The target is an FeS cluster biogenesis domain-containing protein.

Target sequence: MVVVKMSDNLFLEVQPEVFKQVPRLKDGFLLTLNDGSNQFSSAEGCCMIGDHFLLVSTQNYIPAYDLTIPCEEATVKTSEYDTTFINGHLVLEVTPSNQTIRLKNESGILDSNVQVYFDSSDAS

Starting binder sequence: SRLLRRVKRMSPSELARMLREVRRMAEEFFRRNGVPEMSQLQFKRFAYRYFLFLSGNKKAAEYILKLIP

Predicted structure:
């Protein structure tokens, strides 16, 4: 399969501490970027220095986010663009010393300050 | 893209050399902007913007980035 790297071994594990900090993520979320490429990005998500991964808490169908990341703990969607920046066994966890959320894979920490956005159309 | 055609013809060693040069540029960029140790995401975002600027083509930039381990 020529489009093999995404589907080969990409999956996401979410540690329980993440859900303790952000309970809404249990109801489904998007894994995307705070980089100005989407309607959820903040002003800090520009100029590469402020770019972070972004977890968008939503149950809404959003057409650009039509790819599912295998995850036992929650329903997680992403976009083809976002798959450019991830690979392998992804782990979301909380850094105990400062309670920030980080994303890592087999190679190490991808982002030590993952951001969260609450989609208001979920009426929460 | 002319960049994409060139990258597709590269040997593995040529690709590795190009990516090392991009990494050095990114490290200098982030260092000058107060980030002495860039994250992997920061590197990939820099590389994406760099290849997008060179190619003018989002799909070309995405393709090249998927070659980064």
């Amino acid at each position: 399969m020529v489009v093999v790297k995404m589907s080969d071994n990409l999956f996401l594990e979410v540690q329980p501490e993440v859900f303790k900090q952000v309970p809404r993520l249990k109801d489904g979320f998007l894994l995307t970027l705070n980089d100005g490429s989407n309607q959820f990005s903040s002003a800090e998500g520009c100029c590469m220095i402020g770019d972070h991964f972004l977890l968008v808490s939503t149950q809404n169908y959003i057409p650009a986010y039509d790819l599912t990341i295998p995850c036992e703990e929650a329903t997680v969607k992403t976009s083809e663009y976002d798959t450019t920046f991830i690979n392998g066994h992804l782990v979301l966890e909380v850094t105990p010393s400062n309670q920030t959320i980080r994303l890592k894979n087999e190679s190490g920490i991808l982002d030590s300050n993952v951001q969260v956005y609450f989609d208001s159309s979920d009426a929460s | 893209s002319r960049l994409l055609r060139r990258v597709k013809r590269m040997s593995p060693s040529e690709l590795a050399r190009m990516l090392r040069e991009v990494r050095r540029m990114a490290e200098e960029f982030f260092r000058r902007n107060g980030v002495p140790e860039m994250s992997q995401l920061q590197f990939k975002r820099f590389a994406y913007r760099y290849f997008l600027f060179l190619s003018g083509n989002k799909k070309a930039a995405e393709y090249i980035l998927k070659l980064i381990p």

Every structure and binding outcome described here is predicted by computation rather than measured.

## Variant E62M

With E62M, in the binder's fourth helix, predicted binding is much stronger. Glu62 holds a negative charge close to the target's Glu80, whereas the neutral Met62 lies against both Glu80 and Tyr81. The gain probably comes from exchanging repulsion for close packing. This variant becomes the current lead.

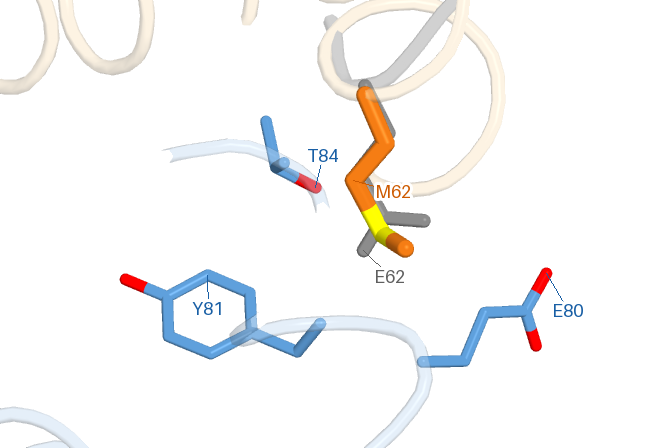
E62M, with the old side chain in gray, the new one in orange, and target residues Glu80, Tyr81 and Thr84 in blue. Each close-up shows one of several predicted models, with close polar atoms joined by dashes; the text follows the consensus of the predictions, so the two can differ.

## Variant Y48I

The helix 3 mutation Y48I is predicted to impair binding severely. In the current lead, Tyr48 rests against the target's aromatic Tyr81 and Phe85; with isoleucine, the binder cannot be placed reliably. A short, branched side chain presumably cannot replace the broad face of the ring.

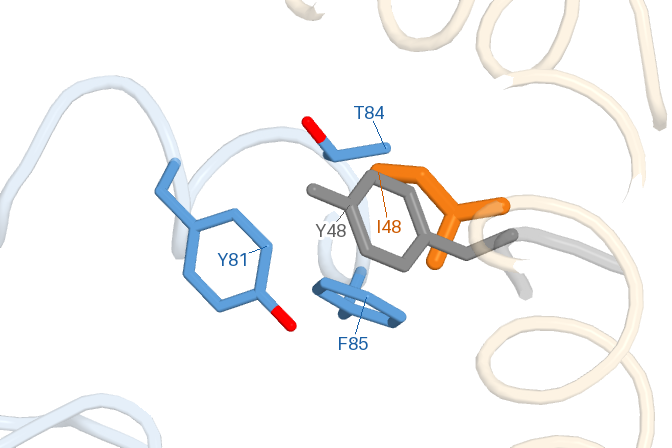
Y48I beside target residues Tyr81, Thr84 and Phe85.

## Variant L41T

L41T, also in helix 3, underperforms badly in silico. The binder's Leu41 nestles among target residues Leu33, His52, Phe53, Phe85 and Asp111, and its backbone hydrogen-bonds to that of Leu110. The variant yields no dependable binding mode, suggesting that the smaller, more polar threonine suits this largely hydrophobic pocket poorly.

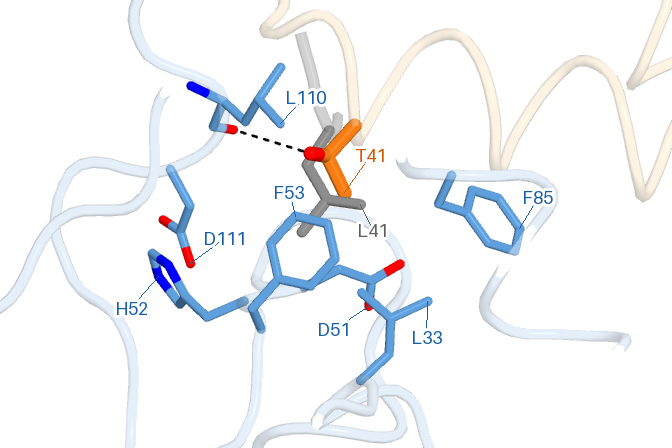
L41T among target residues including Leu33, His52, Phe53, Phe85 and Leu110.

## Variant F30V/F46L

When F30V in helix 2 is paired with F46L in helix 3, predicted affinity decreases. The binder's Phe30 covers the target's Met48 and Ile49, but Val30 makes no lasting contact. Leu46 still meets Met48, as Phe46 does. Thinner coverage of this hydrophobic loop is a plausible cause, although the two mutations cannot be judged separately.

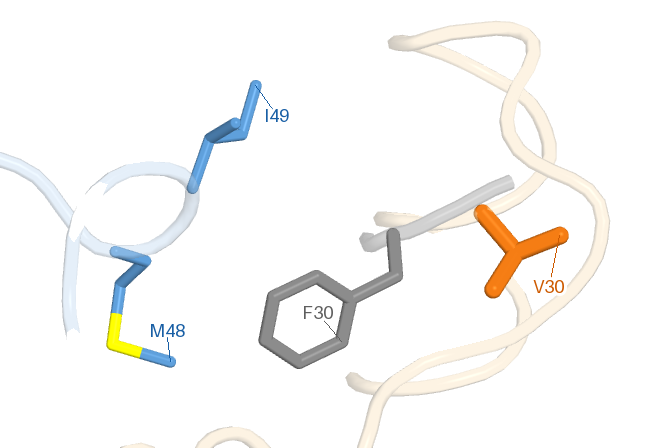
F30V with target residues Met48 and Ile49.

## Variant N33R

N33R, in helix 2, leaves predicted binding about the same. Arginine leans on the target's Ile49 as asparagine does, and its charge finds no partner. Elsewhere, the binder's Phe29 loses touch with target Ile49, and its Leu41 with target Asp111, at no evident net cost. The current lead keeps Asn33.

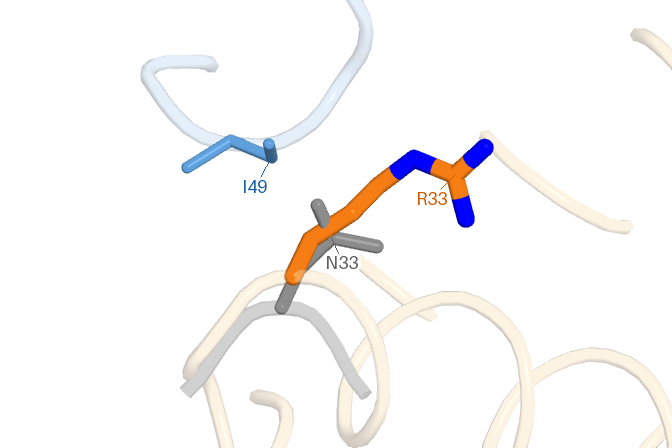
N33R next to the target's Ile49.

## Variant Y48Q

The Y48Q variant is predicted to bind far more weakly. Glutamine can hydrogen-bond, but it has no ring to set against the target's Tyr81 and Phe85, and the modelled complex becomes uncertain. Since both a polar and an aliphatic replacement fare poorly, the size and aromatic surface of the binder's Tyr48 seem to be what matter.

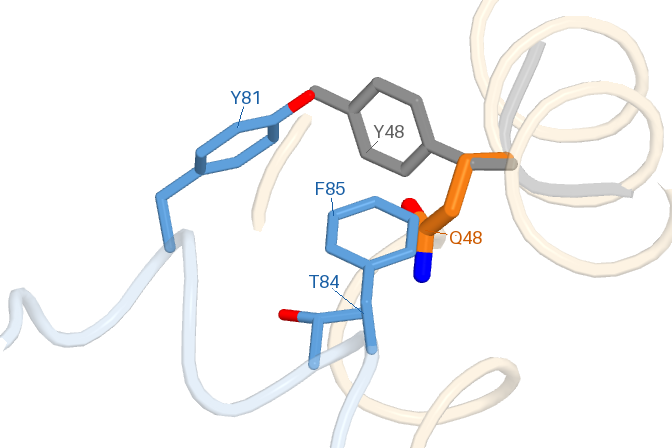
Y48Q overlaid on the current lead's pose, with target residues Tyr81, Thr84 and Phe85.

## Variant L65Q

With L65Q in helix 4, predicted affinity decreases sharply. The binder's Leu65 sits against Thr84 and Phe85 on a target helix, and the variant has no well-defined placement. A polar amide is probably costly here, because it would give up water to face a mostly nonpolar surface.

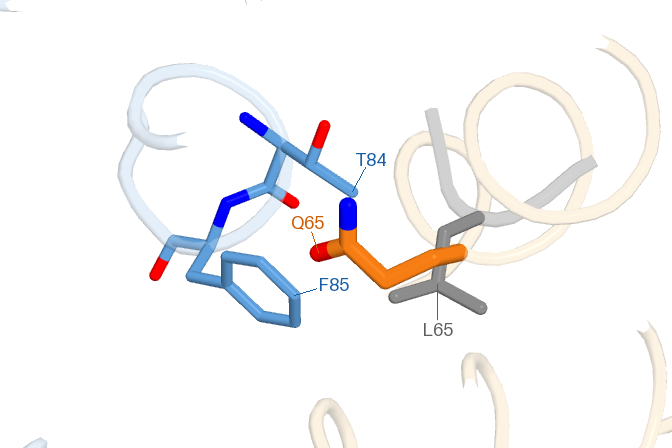
L65Q superimposed on the current lead's pose, beside target residues Thr84 and Phe85.

## Variant R45M

R45M, in helix 3, performs on a par with the current lead in silico. The binder's Arg45 forms salt bridges with target Asp35 and Asp51, hydrogen-bonds to Tyr81 and lies against Phe85. Methionine gives up the polar bonds but still touches both aspartates and Phe85, while the binder's Arg49 gains a salt bridge to Asp51. Retained packing and this substitute bridge may offset the loss. The mutation is not carried forward.

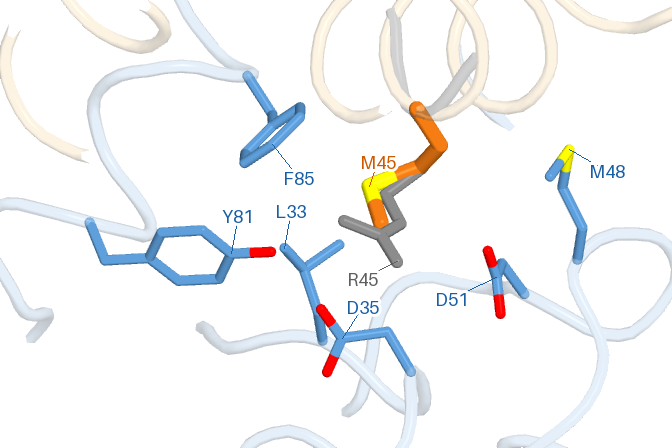
R45M among target residues including Asp35, Asp51, Tyr81 and Phe85.

## Variant S39W

S39W, in the loop before helix 3, makes predicted binding much weaker. The binder's Ser39 only grazes the target's Leu110, yet tryptophan leaves the complex without a reliable arrangement. The large indole may not fit at this edge of the interface, or it may distort the binder's loop.

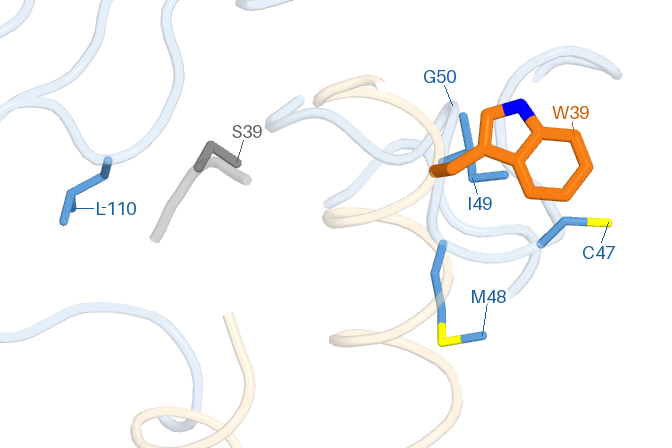
S39W laid onto the current lead's pose, near target residues Cys47 to Gly50 and Leu110.

## Variant L41K/R45T

Together, L41K and R45T are predicted to impair binding greatly, and no trustworthy complex emerges. Lysine would bring a charge into the target pocket that Leu41 fills, while threonine lacks the reach of Arg45 toward target Asp35 and Asp51. Either mutation, or both, could be responsible.

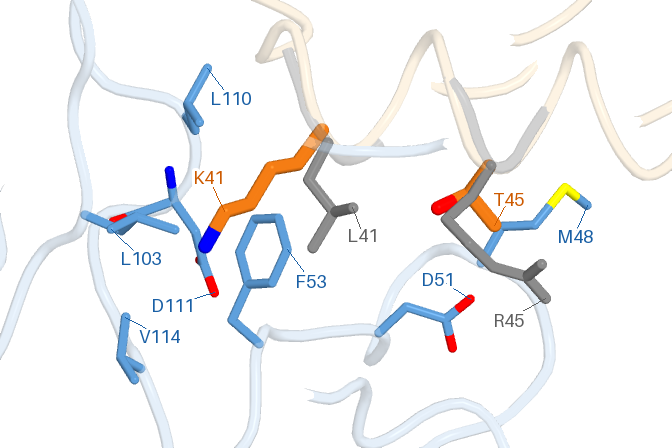
L41K and R45T overlaid on the current lead's pose, with target residues including Met48, Asp51, Phe53 and Leu110.

## Variant R45N

On its own, R45N underperforms the current lead by a wide margin in silico. The binder's position becomes uncertain, so no new contacts can be assigned. Methionine is tolerated here, which argues against lost charge as the sole cause. More likely, asparagine is too short and polar to preserve the packing against the target's Asp35, Asp51 and Phe85.

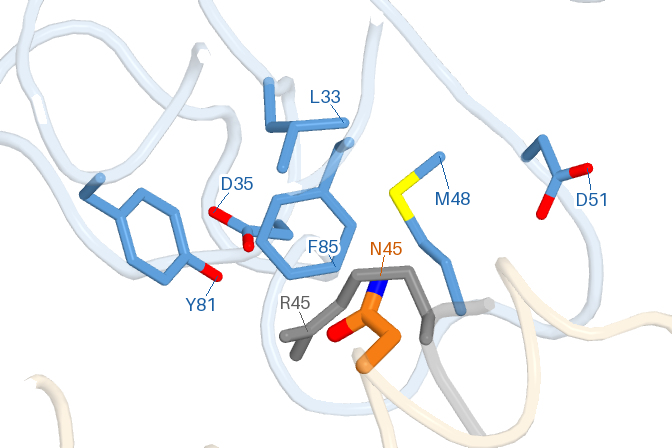
R45N with target residues including Asp35, Asp51, Tyr81 and Phe85.

## Variant F29Y/M62I

The variant combining F29Y and M62I is predicted to bind much more weakly. In binder helix 2, Phe29 contacts target Met48 and Ile49, whereas Tyr29 keeps only Met48. In helix 4, the packing of Met62 against target Glu80 and Tyr81 gives way to an isoleucine that merely brushes Tyr81 and Thr84. Both sites lose contact, so neither mutation can take the blame alone.

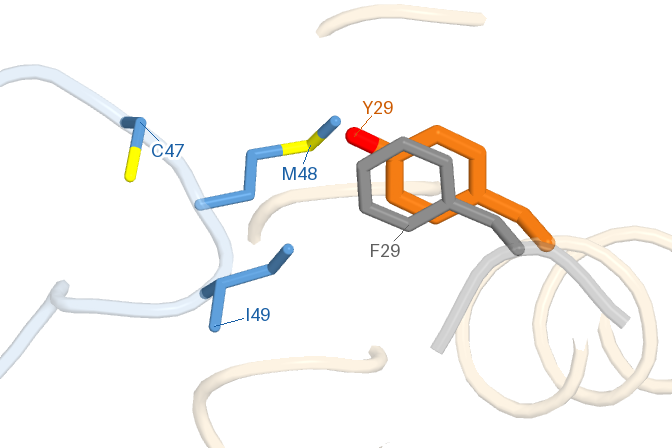
F29Y beside target residues Cys47, Met48 and Ile49.

## Variant F46M

After F46M, predicted binding is weaker. The binder's Met46 still reaches the target's Met48, but its Phe29 no longer touches target Ile49. A rigid ring may organize this hydrophobic cluster better than an aliphatic chain does, a reading consistent with the earlier variant containing F46L.

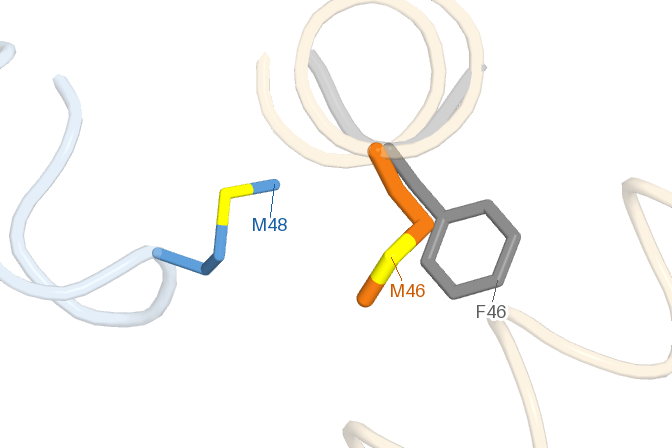
F46M next to the target's Met48.

## Variant R49E

The charge reversal R49E, in helix 3, is predicted to improve binding. Both arginine and glutamate lie against the target's Met48, so the contacts do not explain the gain. The variant becomes the current lead, now carrying E62M and R49E.

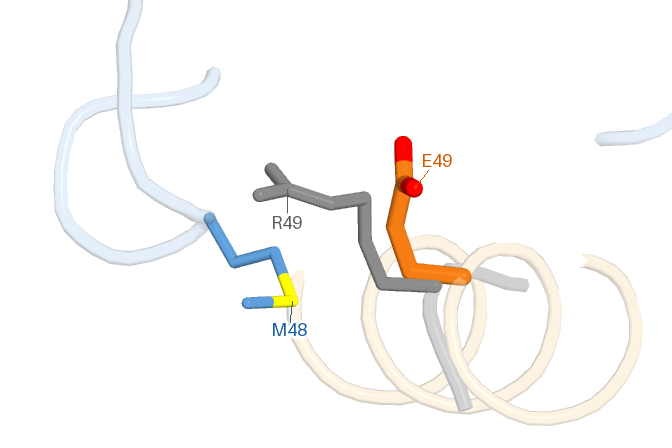
R49E alongside the target's Met48.

## Variant N57S

With N57S, predicted affinity is essentially unchanged. This position lies in a binder loop, where neither asparagine nor serine makes persistent contact with the target. The current lead retains Asn57.

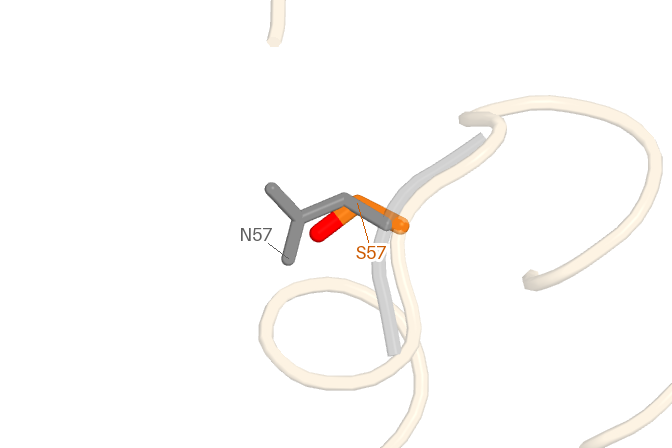
N57S, with no target residue near enough to be drawn.

## Variant Q42I

Q42I, in helix 3, causes a large decrease in predicted affinity. The binder's Gln42 hydrogen-bonds to the backbone of target Ile49, which an isoleucine side chain cannot do, and the variant finds no convincing placement. That bond probably helps align the binder with the target loop.

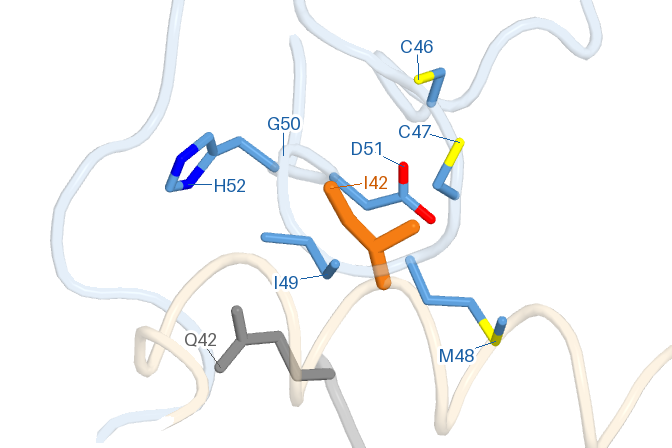
Q42I superimposed on the current lead's pose, with target residues Cys46 to His52.

## Variant K66Q/P69H

K66Q and P69H, near the binder's C terminus, together make little difference to predicted binding. Lys66 hydrogen-bonds to target Thr83, whereas Gln66 only skims Val4, Lys5, Thr83 and Thr84. Pro69 has no stable contact, but His69 hydrogen-bonds to the backbone of target Thr84 and meets Asn87. The binder's Gln40 also gains a hydrogen bond to target Ser107. Gains and losses may cancel, and neither mutation is kept.

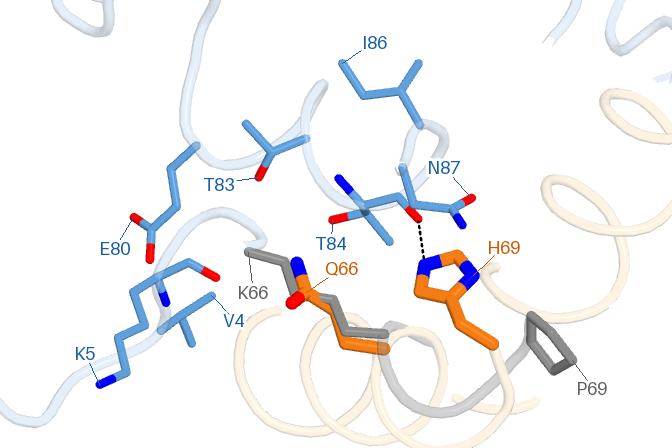
K66Q and P69H with target residues including Val4, Lys5, Thr83, Thr84 and Asn87.

## Variant P12A

P12A, in helix 2, roughly matches the current lead in silico. Neither proline nor alanine engages the target consistently, which fits the neutral outcome. Pro12 stays in the binder.

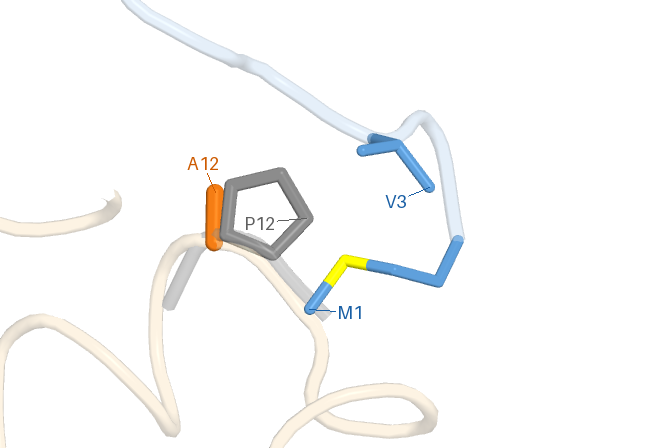
P12A with target residues Met1 and Val3.

## Variant L19F/L65V

The pairing of L19F and L65V outperforms the current lead in silico. Position 19, in binder helix 2, has no sustained target contact with either side chain. Val65 keeps the contact of Leu65 with target Thr84 but loses Phe85, so the contacts do not account for the gain. Packing within the binder may change, but neither mutation can be credited alone. Both are carried forward.

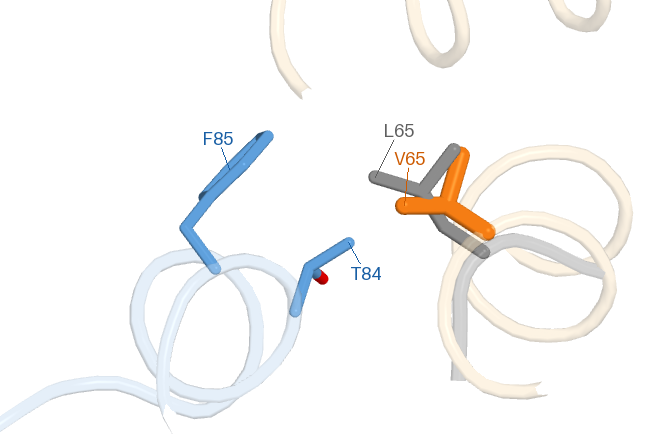
L65V beside target residues Thr84 and Phe85.

## What the target favors

The best design overall carries L19F, R49E, E62M and L65V. It is predicted to bind far more tightly than the starting binder, through a confidently modelled interface.

Final binder sequence: SRLLRRVKRMSPSELARMFREVRRMAEEFFRRNGVPEMSQLQFKRFAYEYFLFLSGNKKAAMYIVKLIP

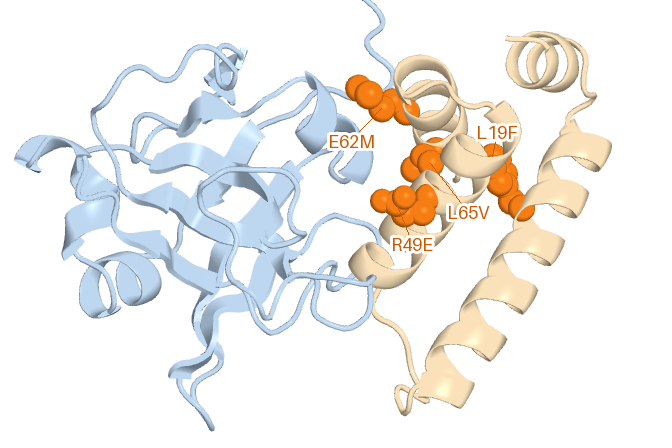
The final complex, with the target in pale blue, the binder in pale orange and side chains that differ from the start as orange spheres.

The predictions favor an interface centered on binder helix 3. Position 41 calls for a hydrophobic side chain such as leucine in the pocket formed by target Leu33, His52, Phe53 and Phe85, and position 48 for an aromatic ring against target Tyr81 and Phe85. Position 42 favors glutamine, which can hydrogen-bond to the target backbone. At position 45, length appears to matter more than charge, since arginine and methionine both serve.

On one flank, the target's Met48 and Ile49 are best covered by phenylalanines at binder positions 29, 30 and 46, although only position 46 is tested alone. Nearby, binder position 49 favors glutamate over arginine. On the other flank, the target helix from Glu80 to Phe85 favors methionine at binder position 62 and a nonpolar residue at 65, with valine doing well when accompanied by Phe19.

The predictions argue against a negative charge at binder position 62, polar replacements at 41 or 65, a short polar side chain at 45, loss of the ring at 46 or 48, loss of the hydrogen bond at 42, and great bulk at 39.